User: My target is a PemK/MazF family toxin from a Photobacterium phosphoreum type II toxin-antitoxin system: MVSKFDVVLVNLDPSVGKECQKTRPCVVVSPTDLNNKLGTVQIAPLMSAKRGWVFRPVVQNKVESEVAIDQIRAINKTRIIRNLGHLSAEDAEKVQVVLEAFYAR

The starting binder is a nanobody, numbered sequentially along its chain: QVQLQESGGGLVQPGGSLRLSCAASGTDPTLLLAGWYRQAPGKERELVASIYLNGRAKYAESVEGRFTISRDNVKNTLYLQMNSLKPEDTAMYYCRDIIRDSWGQGTQVTVSS

This is the structural model for those sequences.
Amino acid sequence: MVSKFDVVLVNLDPSVGKECQKTRPCVVVSPTDLNNKLGTVQIAPLMSAKRGWVFRPVVQNKVESEVAIDQIRAINKTRIIRNLGHLSAEDAEKVQVVLEAFYAR
Amino acid sequence: QVQLQESGGGLVQPGGSLRLSCAASGTDPTLLLAGWYRQAPGKERELVASIYLNGRAKYAESVEGRFTISRDNVKNTLYLQMNSLKPEDTAMYYCRDIIRDSWGQGTQVTVSS
Repeated sequence: MVSKFDVVLVNLDPSVGKECQKTRPCVVVSPTDLNNKLGTVQIAPLMSAKRGWVFRPVVQNKVESEVAIDQIRAINKTRIIRNLGHLSAEDAEKVQVVLEAFYAR
Repeated sequence: QVQLQESGGGLVQPGGSLRLSCAASGTDPTLLLAGWYRQAPGKERELVASIYLNGRAKYAESVEGRFTISRDNVKNTLYLQMNSLKPEDTAMYYCRDIIRDSWGQGTQVTVSS
């Protein structure tokens, strides 16, 4: 069971180009109902190096991190190593605001 | 990145008004969710008002009906109109980009006879 705004540790296989690689914490951004029905979830990686773009909200995950909304990808649930917790209500709101703005018409 | 600069603070009598401004600058000055916080001596910083890009606003109960937050998206500037000021409104007022957790340096508001 993986819920929207959970923080999960994910095994990110090497990808083509300059996308995030290796094991890292990610925020689950797909709706909980779909997560329960599908074999995949959508995640945004957490970046400790801050770039300061408005589409990368700052959240607390042990340390202050950016959520890379621009690097959302679908992953097979088998890539989830463990659940690390859940974003605070404040941080979840930040991510939701950016998701809505990033994908708005 | 974004930098924030407040202005408009000062000394005012009880019942008076002030208008604070917060100018956003930098390589990415867009504010998706931003707000005004205040901190009185010896107290924790508290949210006063917040505003979304589309203009929807939220207020602390203590200021609702007296303060109005607004924004000018062309100038990337936030405003806080403060009316019916009370001595308990005395504080350092800070602008914050809530999304990126970036703060201005603050502007002092003092309400005293």

How does it sit?

Advisor: All structures and binding outcomes here are computed predictions, not measurements. The nanobody spans a target loop around G52 to P57 and a helix around E90 to A101. Its CDR3 places I99 between them, R100 against the loop and D101 near target E64. In CDR1, D28 meets the loop and L32 bridges loop and helix, while Y52 of CDR2 lies against the helix.

User: What does L33→V in CDR1 do?

Advisor: This variant ranks lower than the start. Both leucine and the shorter valine only graze target V97, but binder L32 loses its contact with target V54, so the cost may be indirect.

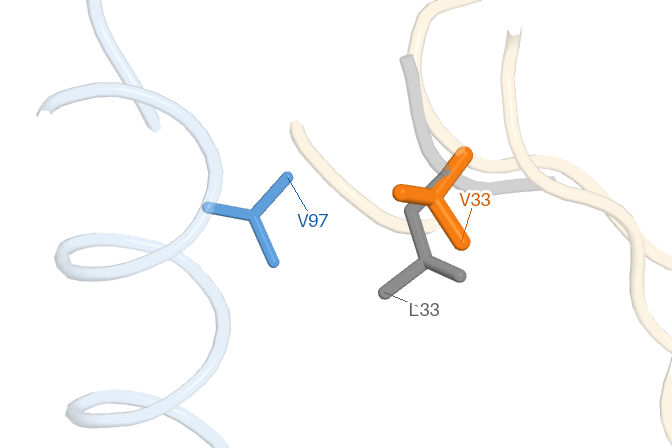
L33→V beside target V97, with the old side chain gray, the new one orange and target residues blue. Dashes in these pictures mark polar contacts in a single prediction; the text counts only contacts that most of the models share.

User: And R100→G in CDR3?

Advisor: It is predicted to weaken binding greatly. Arginine hydrogen-bonds to the target's G52 backbone and rests against G52 and V54. With glycine the binder cannot be placed reliably, perhaps because it removes that side chain and loosens CDR3.

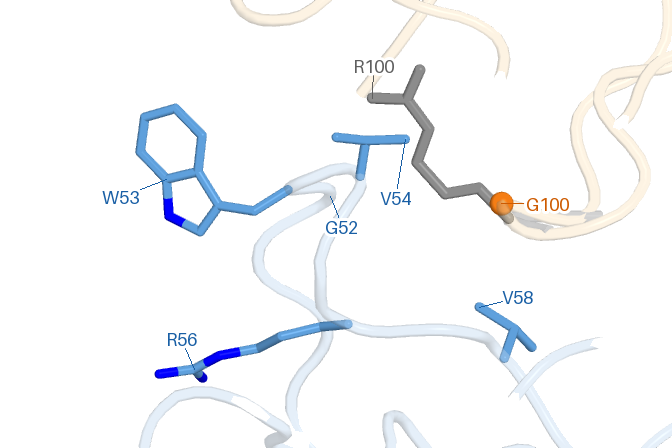
R100→G overlaid on the earlier pose, with target G52, W53, V54, R56 and V58.

User: What about Y52→R with D101→N?

Advisor: The pair ranks far higher and becomes the best design so far. Binder R52 trades tyrosine's hydrogen bond to target E93 and contact with V97 for salt bridges to E93 and E100. Binder N101 stays against target V58 and hydrogen-bonds to E64, where aspartate put two negative charges together. Binder L32 also gains target F55. Either replacement could account for the gain.

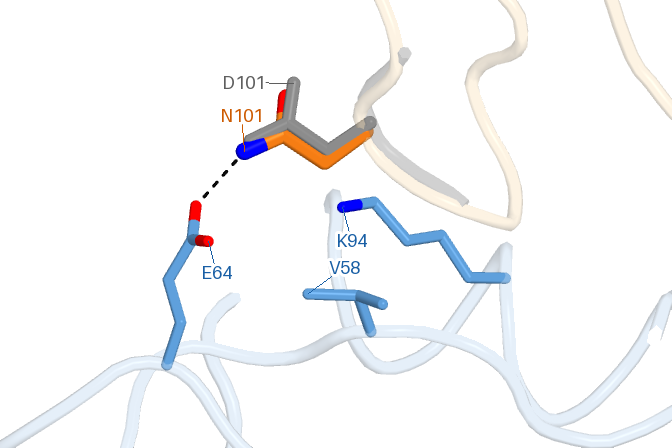
D101→N with target V58, E64 and K94.

User: How about L32→D with I99→P?

Advisor: They are predicted to destabilize the complex. Aspartate keeps target A101 but loses V54 and F55. Proline retains target P57, V98 and the backbone hydrogen bond to V58, but loses K94 and V97. Reduced nonpolar contact at either position is a plausible cause.

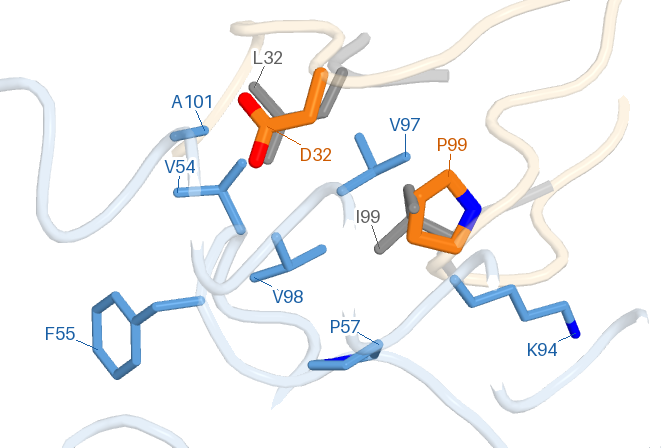
L32→D and I99→P with target V54, F55, P57, K94, V97, V98 and A101.

User: And K58→N in CDR2 with R100→L?

Advisor: This ranks far lower. Binder position 58 loses its salt bridge to target E93, and leucine only brushes the target loop, without arginine's hydrogen bond to G52. Binder R52 gains target V97, apparently too little to compensate.

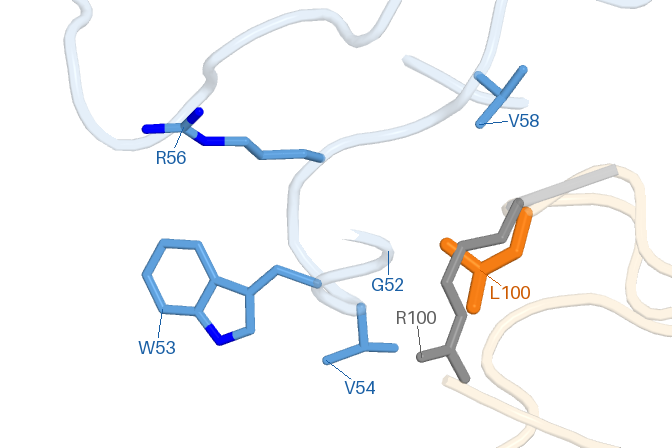
R100→L with target G52, W53, V54, R56 and V58.

User: What does I99→D do alone?

Advisor: Predicted binding is much weaker. Isoleucine nestles among target P57, K94, V97 and V98, whereas the aspartate variant has no dependable placement. Burying a charge in this largely nonpolar pocket is probably costly.

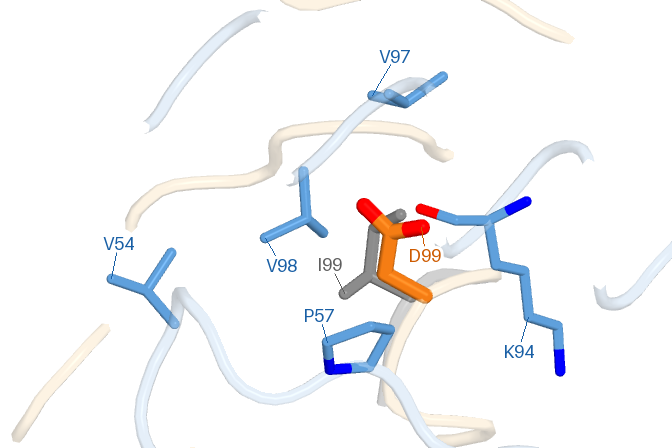
I99→D with target V54, P57, K94, V97 and V98.

User: What about L32→M with R100→T?

Advisor: The variant ranks far lower. Leucine's contacts with target V54, F55 and A101 and arginine's bond to G52 give way to an uncertain arrangement. Losing binder R100 could be enough, judging from glycine, but methionine's share is unknown.

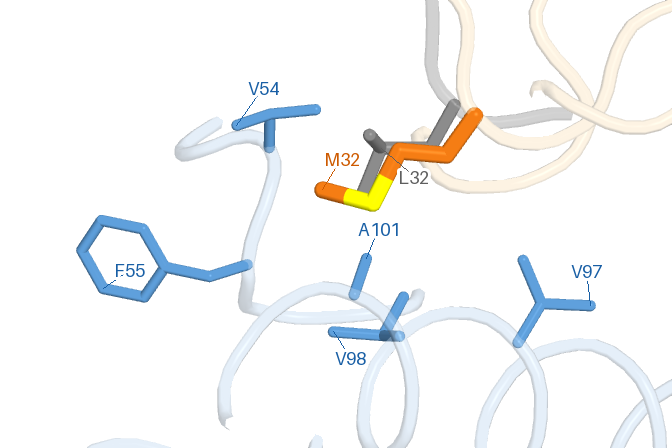
L32→M with target V54, F55, V97, V98 and A101.

User: And D28→E with L32→P?

Advisor: Strong destabilization is predicted. The longer glutamate loses aspartate's hydrogen bond to the target's V54 backbone, and proline keeps V54 but gives up F55 and A101. Binder Q1 also loses its backbone bond to target G52, suggesting a wider disturbance along the loop.

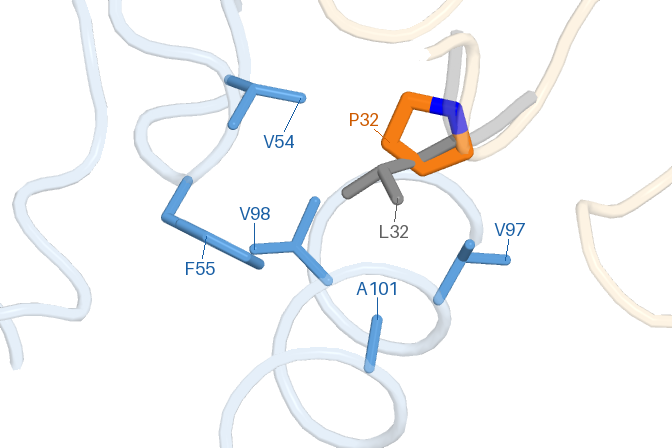
L32→P with target V54, F55, V97, V98 and A101.

User: What does L33→W do?

Advisor: It is predicted to strengthen binding and is carried forward. Leucine touches only target V97, while tryptophan reaches E93, K94 and V97, so its broad ring probably covers the helix better. Binder R52 meanwhile gains target V97 and loses its salt bridge to E100.

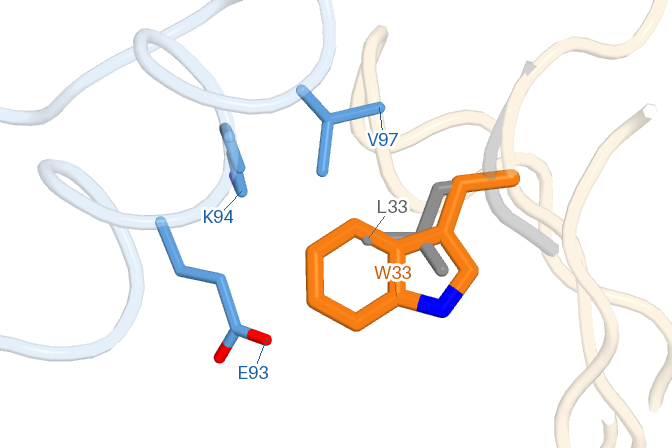
L33→W with target E93, K94 and V97.

User: How about D28→L?

Advisor: That ranks lower than the best design so far. Leucine still touches target W53 but loses V54, and it cannot hydrogen-bond to that residue's backbone. A polar acceptor appears useful here.

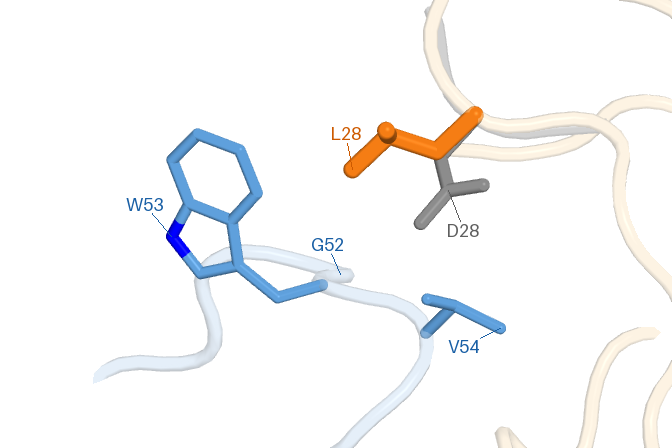
D28→L with target G52, W53 and V54.

User: And I99→V?

Advisor: The ranking is essentially unchanged, so isoleucine stays. Valine keeps target P57, V98 and the backbone bond to V58. It loses K94 and V97, and binder I98 loses its hydrogen bond to target K94, so those contacts seem dispensable here.

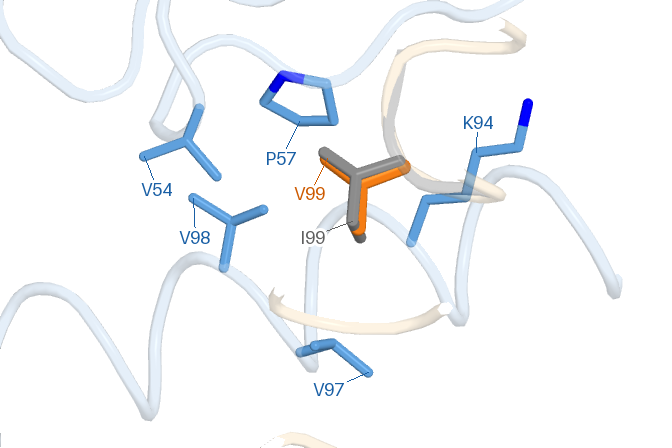
I99→V with target V54, P57, K94, V97 and V98.

User: What about L32→I with I99→L?

Advisor: Together they are predicted to weaken binding sharply. Binder position 32 keeps its contacts, but L99 loses target P57, V97 and the backbone bond to V58. Binder Q1 and R96 lose their bonds to target G52 and E90, although binder R52 regains target E100. Leucine's different branching may shift CDR3, but this variant does not isolate it.

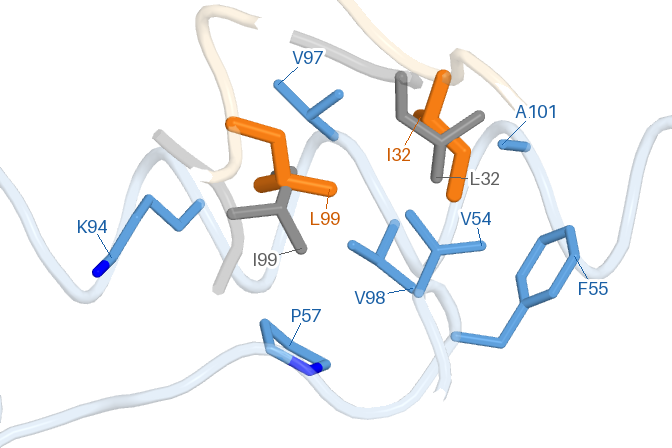
L32→I and I99→L with target V54, F55, P57, K94, V97, V98 and A101.

User: And R52→Y with K58→R?

Advisor: This ranks higher and becomes the best design so far. The restored tyrosine hydrogen-bonds to target E93 in place of a salt bridge and keeps V97. Binder K58 only skims target E93, and R58 has no stable contact, while binder L32 gains target V98. These contacts do not clearly explain the gain.

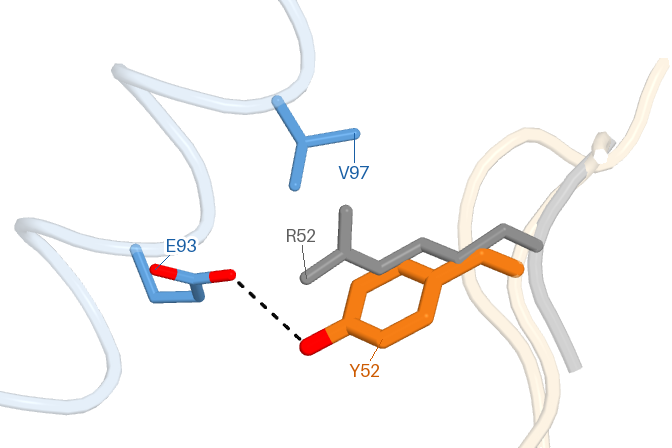
R52→Y with target E93 and V97.

User: What does I99→R do?

Advisor: It is predicted to destabilize the complex severely. Isoleucine's fit between target P57 and the helix gives way to an unreliable placement. Arginine is probably too long and too polar for that pocket.

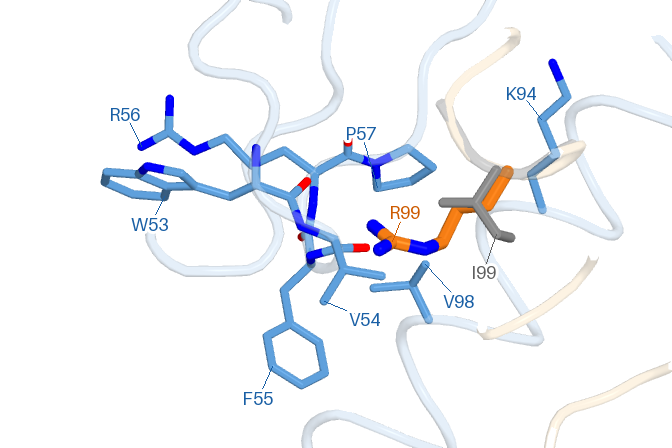
I99→R overlaid on the earlier pose, with target W53 to P57, K94 and V98.

User: How about L32→V with R96→I in CDR3?

Advisor: The pair ranks lower. The smaller valine keeps target V54 but loses F55, V98 and A101. Isoleucine removes arginine's like-charge pairing with target K94, but also its salt bridge to E90. Either loss may outweigh a new salt bridge from binder R58 to target E93.

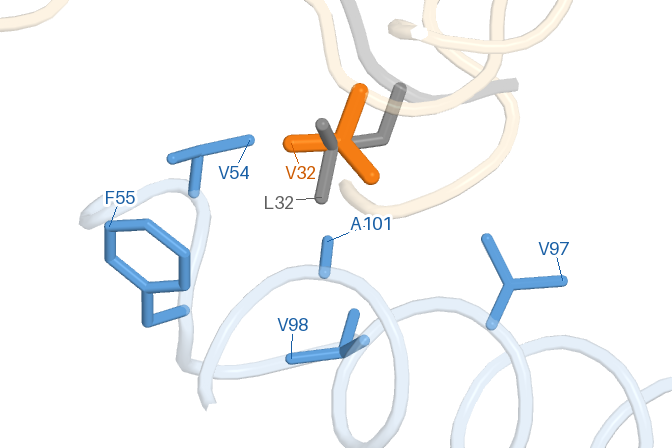
L32→V with target V54, F55, V97, V98 and A101.

User: And I99→R with R100→A?

Advisor: Binding is predicted to weaken greatly. The original residues fill the pocket and hydrogen-bond to target V58 and G52, and without them the binder's position is uncertain. Trimming the neighboring side chain does not rescue arginine at 99.

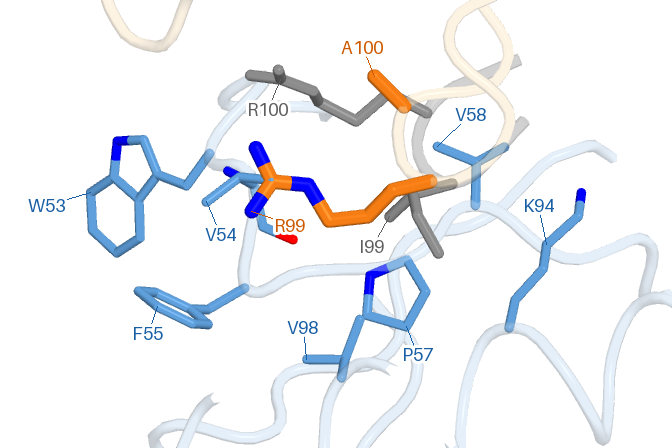
I99→R and R100→A overlaid on the earlier pose, with target W53, V54, F55, P57, V58, K94 and V98.

User: What about W33→L with Y52→R?

Advisor: This variant ranks lower. Leucine touches target V97 instead of E93 and K94, while arginine exchanges tyrosine's hydrogen bond and V97 contact for salt bridges to target E93 and E100. Aromatic coverage of the helix may matter more than added charge pairs.

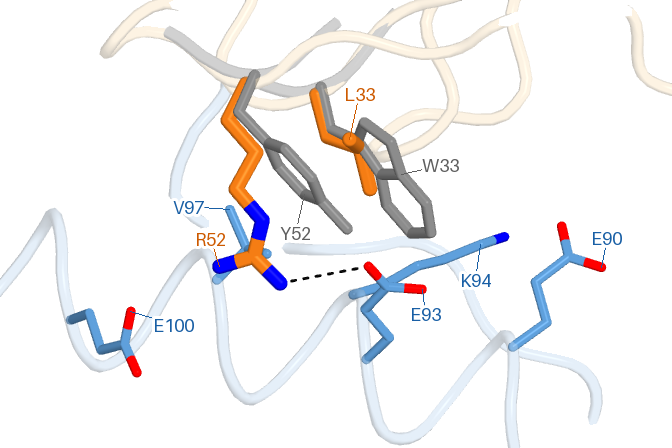
W33→L and Y52→R with target E90, E93, K94, V97 and E100.

User: Which design is best overall, and what does this target want?

Advisor: The best carries L33→W, K58→R and D101→N, ranks far higher than the start and has a confidently predicted interface: QVQLQESGGGLVQPGGSLRLSCAASGTDPTLLWAGWYRQAPGKERELVASIYLNGRARYAESVEGRFTISRDNVKNTLYLQMNSLKPEDTAMYYCRDIIRNSWGQGTQVTVSS

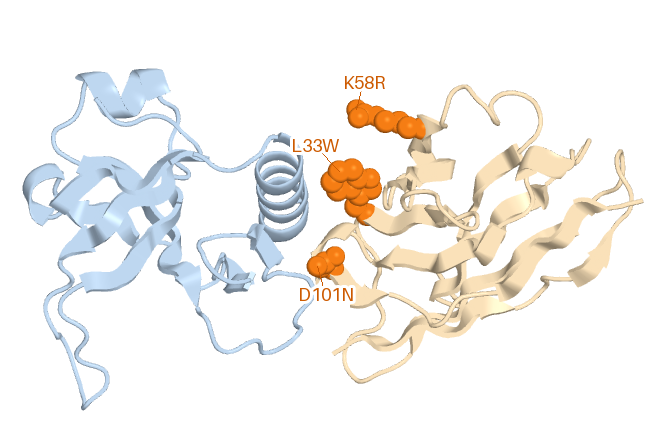
The final complex, with the target pale blue, the binder pale orange and side chains that differ from the start as orange spheres.

The predictions favor a compact, beta-branched nonpolar side chain at binder position 99, isoleucine or valine, with its backbone bonded to target V58. They favor binder R100 and D28 for hydrogen bonds to the target loop's backbone, and L32 to span the nonpolar surface between loop and helix.

Along the helix, they favor a broad tryptophan at binder position 33. Binder Y52, R58, R96 and a neutral N101 beside target E64 also belong to the preferred design, though their support, like that for L32, comes only from paired replacements. The predictions argue against charge at 99, replacing R100 or D28, and assuming that a similar side chain or an extra salt bridge will suit the site.